# Redesigning a nanobody against a Bacillales regulatory protein

The target is a regulatory protein from Bacillales, or possibly one domain of it.

Target sequence: MTTLKIGHGNIVIAHRVLTIEEAATETVRRIMRKEQDENRLVDGTAGHKTRSLIFMNSGHVVASAIRKKTLIRRLKEKRSGKNKDGNHVDSE

Starting nanobody, numbered sequentially along the chain: QVQLVESGGGLVQAGGSLRLSCAASGFIPGNHFMYWYRQAPGKEREWVAAILEVLGITEYADSVKGRFTISRDNAKNTVYLQMNSLKPEDTAVYYCYVSFDDDYWGQGTQVTVSA

The predicted pose of the binder on its target:
Amino acid sequence: MTTLKIGHGNIVIAHRVLTIEEAATETVRRIMRKEQDENRLVDGTAGHKTRSLIFMNSGHVVASAIRKKTLIRRLKEKRSGKNKDGNHVDSE
Amino acid sequence: QVQLVESGGGLVQAGGSLRLSCAASGFIPGNHFMYWYRQAPGKEREWVAAILEVLGITEYADSVKGRFTISRDNAKNTVYLQMNSLKPEDTAVYYCYVSFDDDYWGQGTQVTVSA
Repeated sequence: MTTLKIGHGNIVIAHRVLTIEEAATETVRRIMRKEQDENRLVDGTAGHKTRSLIFMNSGHVVASAIRKKTLIRRLKEKRSGKNKDGNHVDSE
Repeated sequence: QVQLVESGGGLVQAGGSLRLSCAASGFIPGNHFMYWYRQAPGKEREWVAAILEVLGITEYADSVKGRFTISRDNAKNTVYLQMNSLKPEDTAVYYCYVSFDDDYWGQGTQVTVSA
């Protein structure tokens, strides 16, 4: 089982992640509000600014305060079989 | 390597229809948001439509809602934009876009709507 760290002590199962989008665009913010209204949004930000949305194969969307680029890099490292990713991305 | 190639553009009279296609290669079908953007001469590129087919999510810009339909066949690496009731204001280069590990843009297809 391979996990993806998404900030504030939260994790998701890496193989269940479909896609990750930056939350900065109006398009993605519309999607986020729609998913929240339908109770499919999981808040993983601990009250910090949402920087990305993680779309899960379960149909849930997880909000993260971690930037899309960082999450994508972590995800690629998990899927490539490399376990070394440097220590700089985990706690921010 | 990810490549996106748009097709189906052309000249059409106002009130007409066109269907754009975006052939995608180098990535997994259906599991990523696919977008259509457009850019008219001298204007900023603007978002048109978005789809995440596996979860049944679609969204449209207000200016095209009700006239345009984005779709994708999970068995194909192709995204479609069905454009109905076309107006001269829809004249633009239409771009296919995907964003997962990087930003990938197609080269665009020209749509021209004559009065």

Every structure and binding outcome here is a computed prediction rather than a measurement.

1. What do L55Y and S99A do to the starting nanobody, our first template? Prediction: it becomes less likely to bind, by the model. In the template, binder L55 in CDR2 rests against target L18, F55 and G59, while S99 in CDR3 hydrogen-bonds to target K68. Tyrosine may crowd the first site, and alanine has no hydroxyl for the second, but the variant has no reliable pose to confirm either idea.

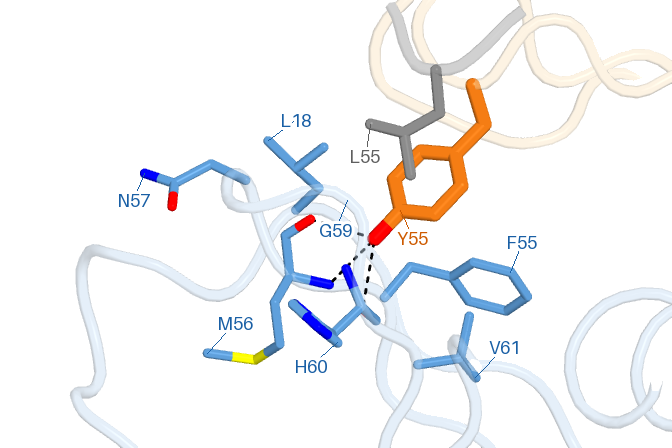
L55Y, with the old side chain gray, the new one orange and target residues, including L18, F55 and G59, blue. Dashes in these pictures mark polar contacts in a single prediction; only those that persist from model to model count as bonds in the text.

2. How does A50E fare alongside L55V? Prediction: a large loss. Binder A50 only grazes target T27, so glutamate may force a charge into a tight space. Valine also shortens the binder's reach toward target L18 and F55. Both explanations are inferences, since the model cannot place this variant with confidence.

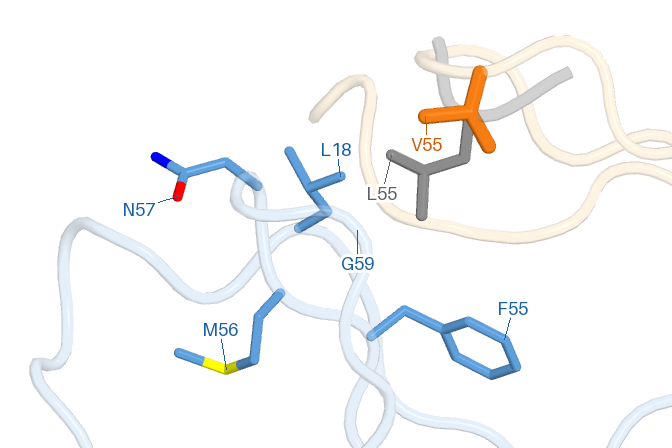
L55V laid onto the template's pose, beside target L18, F55 and G59.

3. What about Y35H with L55I? Prediction: the pair comes out behind. Binder Y35 in CDR1 lies against target E21 and hydrogen-bonds to it, a bond the shorter histidine might miss. Isoleucine stays hydrophobic but branches closer to the backbone, which may alter the fit against target L18 and F55. No dependable pose emerges.

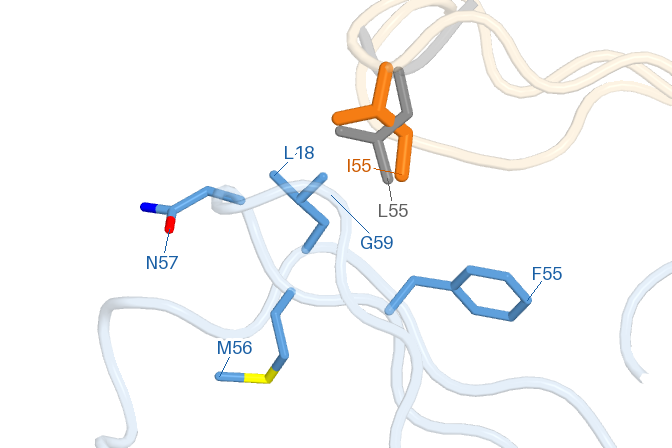
L55I near target L18, F55 and G59.

4. And if Y35H is paired with F100Y? Prediction: this variant is less likely to bind, by the model. Binder F100 in CDR3 only brushes target K68 and I72, and the placement of the new side chains is uncertain. Both steps containing Y35H lose, which suggests that the tyrosine's bond to target E21 matters, though neither tests it alone.

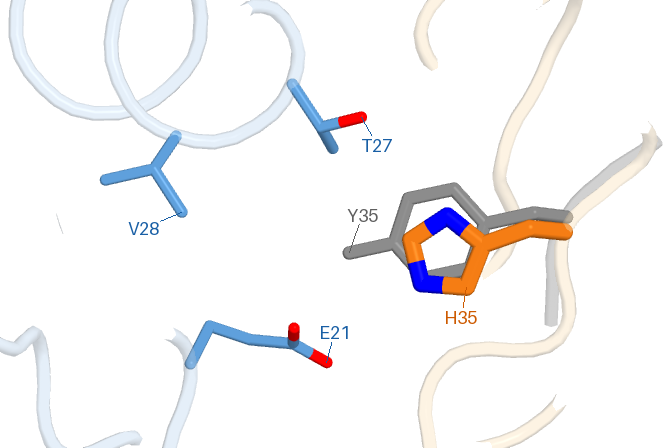
Y35H with target E21, T27 and V28.

5. What follows from L55N and T58D? Prediction: no real change, so the template stays. Asparagine only skims the target patch of L18, F55 and G59 where leucine sat, while binder V54 gains contact with target L18 and may compensate. Binder position 58 stays at the fringe of target K34. A hydrophobic residue at binder position 55 is apparently not essential.

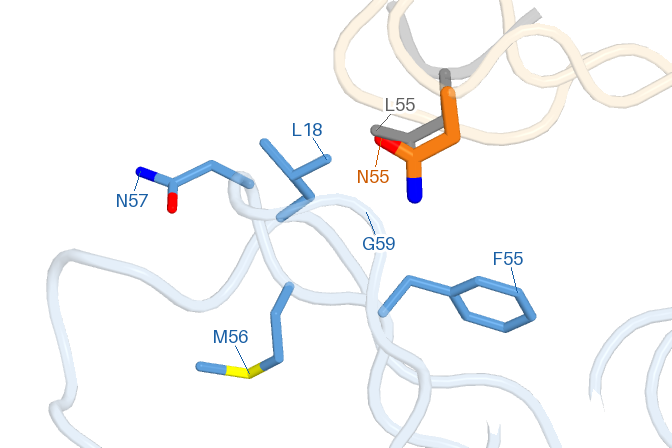
L55N beside target L18, F55, M56 and G59.

6. How does the template respond to L55A and I57Y? Prediction: a loss. Binder I57 in CDR2 nestles against target I31 and F55, next to binder L55. Shrinking one side chain and enlarging the other may spoil the match to this hydrophobic surface, though the variant's pose is too uncertain to tell.

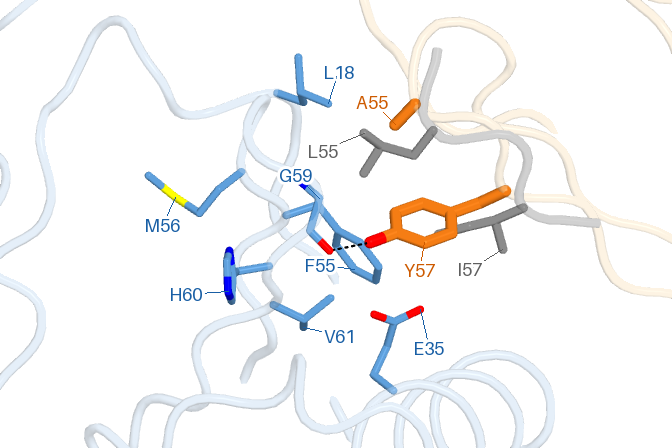
I57Y and L55A near target L18, E35, F55 and G59.

7. What happens with F33M and F100G? Prediction: the design comes out ahead and becomes the template. Binder M33 in CDR1 keeps the ring's contacts with target E21, I31 and F55, perhaps fitting more easily because it is flexible. Where F100 made only glancing contact, G100 forms a backbone hydrogen bond to target K68. Binder S99 gains a hydrogen bond to target E21, while binder L55 leaves target G59. Either replacement, or both, could be responsible.

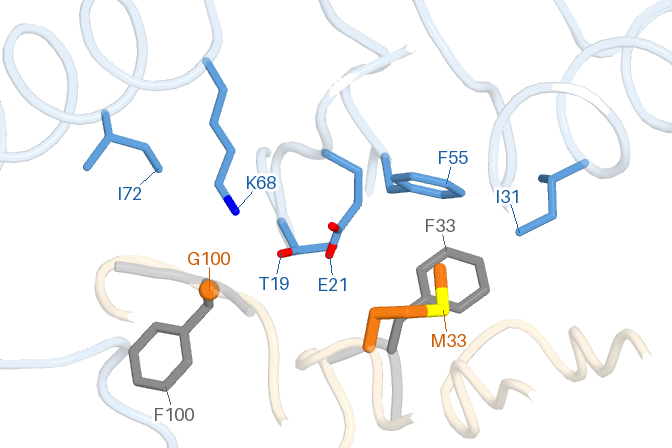
F33M and F100G among target E21, I31, F55, K68 and I72.

8. Where do N31T and L52I take the design? Prediction: it falls behind the template. Binder N31 in CDR1 touches target L18 and hydrogen-bonds to its backbone, and L52 in CDR2 lies against target T19 and F55. Both new residues branch near the backbone and may fit these sites poorly, but the model settles on no clear pose.

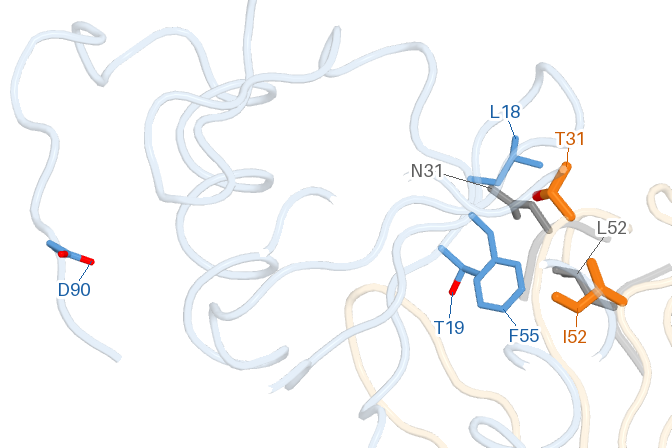
N31T and L52I with target L18, T19 and F55.

9. What is the effect of F27L with D101E? Prediction: about even, and neither is kept. Binder position 27 has no lasting contact with the target in either form. Binder D101 rests on target I72 and K76, whereas E101 keeps only K76 and forms a salt bridge with it. The new charge pair may simply offset the lost packing.

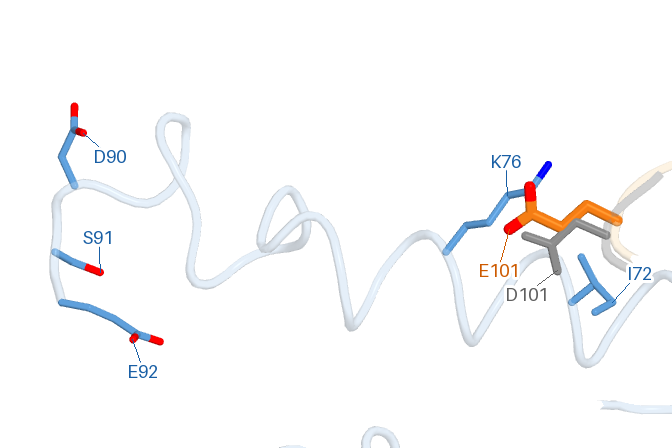
D101E near target I72 and K76.

10. How do P29G and M33L compare with the template? Prediction: roughly level, so the template is unchanged. Binder position 29 stays out of steady contact. L33 meets target E21, I31 and F55 as methionine does, although binder L52 loses target T19. Position 33 seems to accept more than one hydrophobic shape.

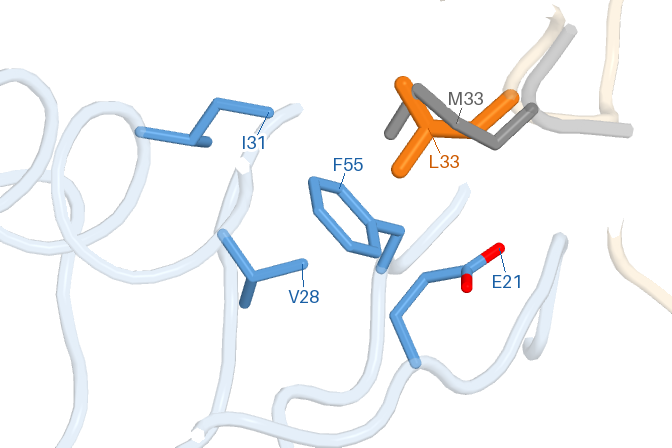
M33L among target E21, V28, I31 and F55.

11. What comes of E59K and D101S? Prediction: the nanobody is less likely to bind, by the model. Binder E59 in CDR2 lies against target I31 and forms a salt bridge with target K34, so a lysine there would probably be repelled. Serine at binder position 101 also offers less surface to target I72 and K76. The variant gives no trustworthy pose to check against.

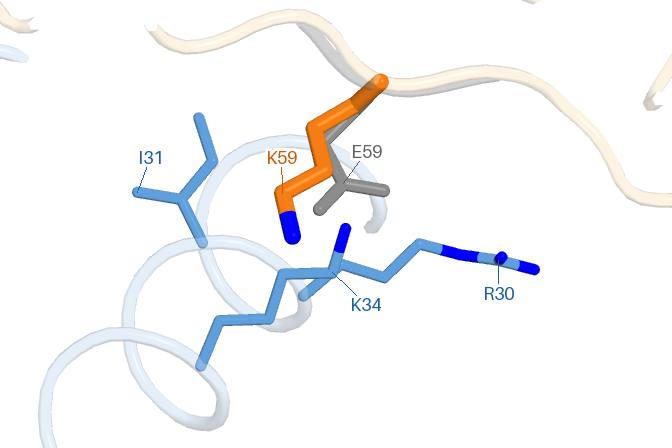
E59K laid onto the template's pose, beside target R30, I31 and K34.

12. What if the replacements are M34V and D101I? Prediction: a gain, and both enter the template. Binder I101 keeps the contacts with target I72 and K76, and its hydrocarbon may better suit an isoleucine and a lysine's long stem. Binder D102 picks up a salt bridge to target K76, while binder L52 loses target T19. Binder position 34 has no steady contact before or after, so any contribution is probably indirect.

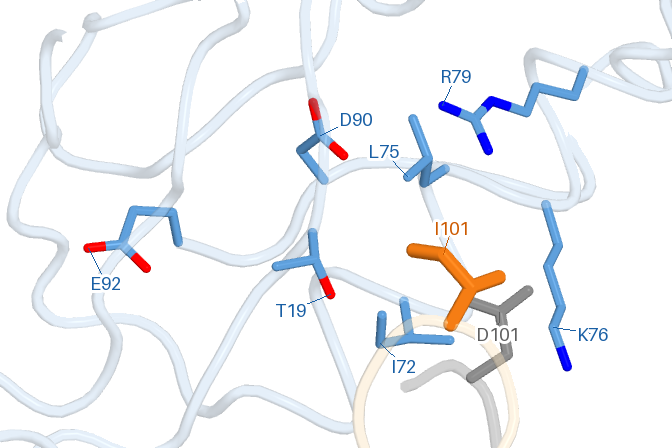
D101I with target I72, L75, K76 and R79.

13. How do M33E and S99D play out? Prediction: the variant comes out far behind. Binder M33 touches target E21, I31 and F55, and binder S99 hydrogen-bonds to target E21 and K68. No firm pose is found, but both replacements would bring negative charge toward the acidic E21, and one would also put it against a hydrophobic surface.

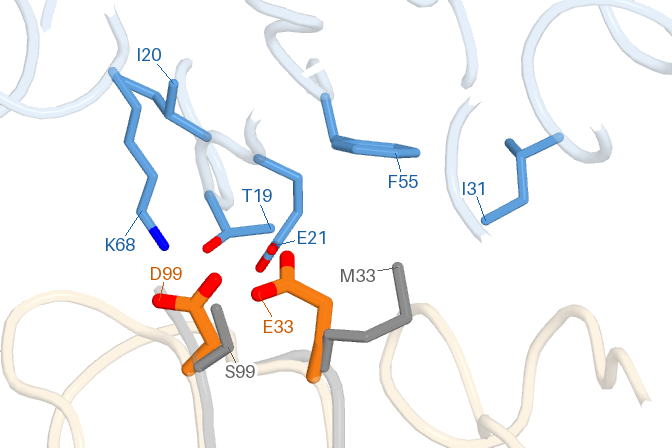
M33E and S99D laid onto the template's pose, near target E21, I31, F55 and K68.

14. What does D103E do alone? Prediction: the design is more likely to bind, by the model, and becomes the template. Binder D103 in CDR3 has a salt bridge with target K68, yet E103 holds no steady contact. Binder L52 regains target T19, and binder I101 loses target K76. The gain belongs to this replacement, but the contacts do not explain it.

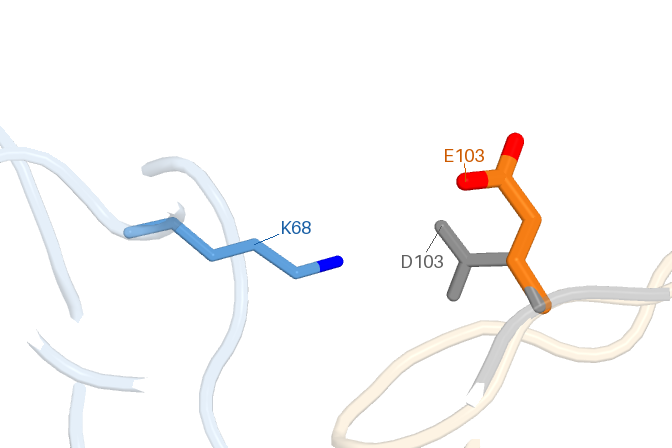
D103E beside target K68.

15. And S99R by itself? Prediction: a large loss. The binder's small serine hydrogen-bonds to both target E21 and K68, residues of opposite charge. Arginine might pair with E21, but it is probably too bulky here and brings positive charge toward K68. The model finds no convincing placement for the variant.

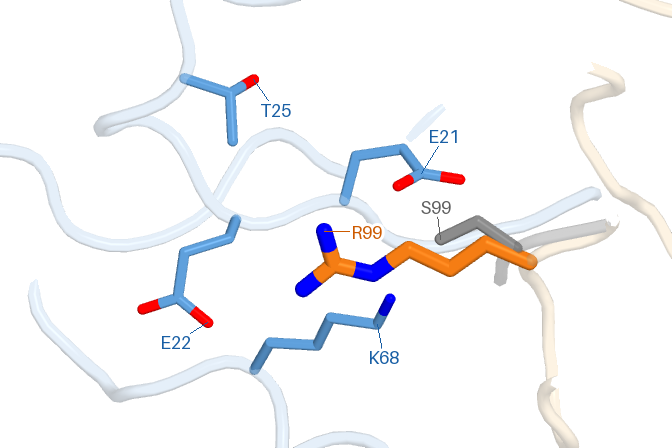
S99R laid onto the template's pose, with target E21, E22, T25 and K68.

16. What results from N31G with E53I? Prediction: binding is far less likely, by the model. Binder N31 sits against target L18, whereas glycine only grazes L18 and T19. Binder position 53 has no stable contact either way. Binder M33 and L55 both lose target F55, and L52 loses target T19, suggesting that the pair loosens packing across the target's strands.

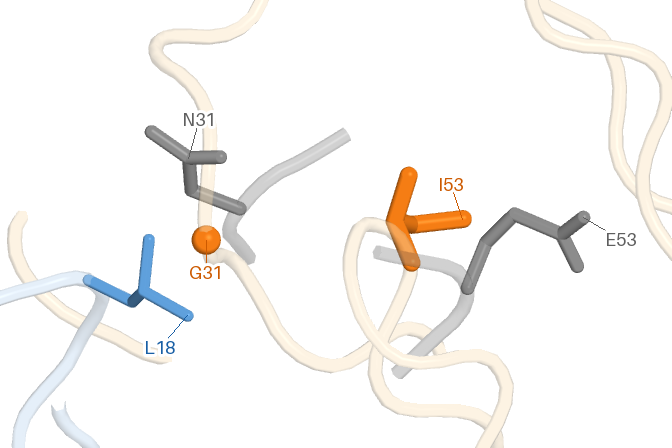
N31G and E53I with target L18.

17. How does the design take E59A and D102Q? Prediction: it comes out far behind. Binder E59 lies along target R30, I31 and K34 and forms a salt bridge with K34, while alanine keeps only a faint touch on I31. Binder D102 by now only brushes target K76, and glutamine loses even that. Position 59 is the likelier cause, and a backbone hydrogen bond gained between binder G100 and target K68 does not compensate.

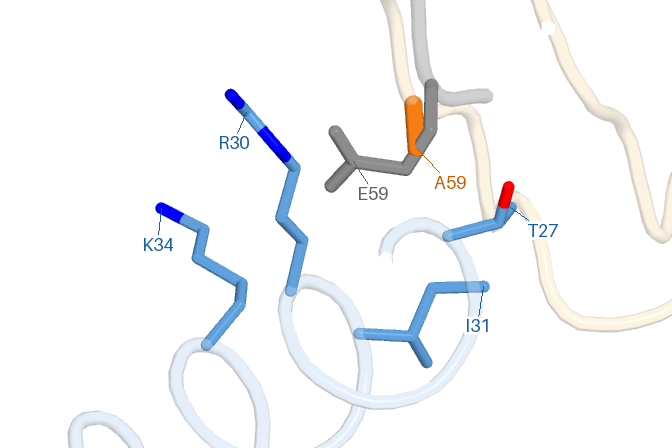
E59A near target T27, R30, I31 and K34.

18. What do I28T and V54A bring? Prediction: a loss, and neither is kept. Binder position 28 stays out of steady contact, and A54 sits against target L18 more closely than valine does. Binder L55 reaches target G59, and binder T58 and G100 gain backbone hydrogen bonds to target K34 and K68. However, binder N31 loses target L18, L52 loses target T19, and Y35 loses its hydrogen bond to target E21. The lost contacts may matter more than the new ones.

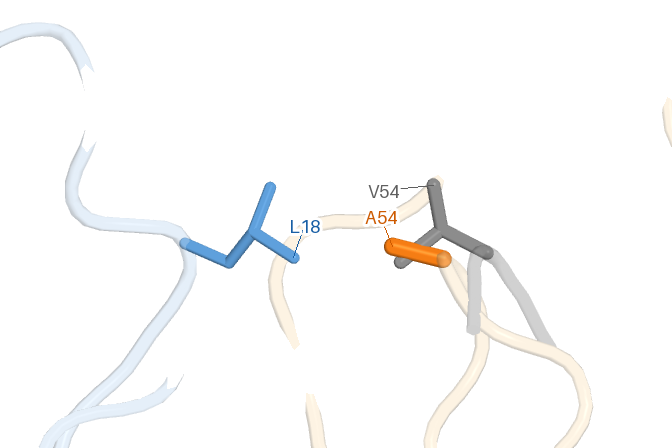
V54A beside target L18.

The best design is the template from step 14, carrying F33M, M34V, F100G, D101I and D103E. It comes out far ahead of the starting nanobody in the prediction, with moderate confidence in its modelled interface.

Final sequence: QVQLVESGGGLVQAGGSLRLSCAASGFIPGNHMVYWYRQAPGKEREWVAAILEVLGITEYADSVKGRFTISRDNAKNTVYLQMNSLKPEDTAVYYCYVSGIDEYWGQGTQVTVSA

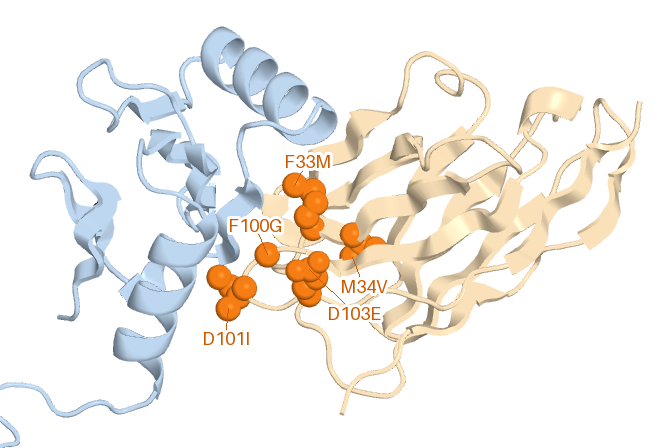
The final complex, with the target pale blue, the binder pale orange and the side chains that differ from the start as orange spheres.

The predictions favor a binder that covers target L18, I31 and F55 with mostly hydrophobic side chains. Binder M33, L52, L55 and I57 do this, with N31 also resting on target L18. There is some latitude: leucine at 33 and asparagine at 55 each appear in a variant that holds level.

Around target E21 and K68, they favor uncharged hydrogen-bonding groups: the binder's tyrosine at 35, a small serine at 99 and the backbone of glycine at 100. Along the target helix bearing R30 and K34, they favor acidic partners, with binder D62 pairing with R30 and E59 with K34, supported by framework W47 and the backbone of Y60. Glutamate at binder position 103 helps for unclear reasons, and valine at 34 and isoleucine at 101 are supported only as a pair.

The clearest thing to avoid, by the model, is arginine at binder position 99. Paired replacements also argue against acids at 33, 50 or 99, removing or reversing the charge at 59, histidine at 35, and glycine or threonine at 31.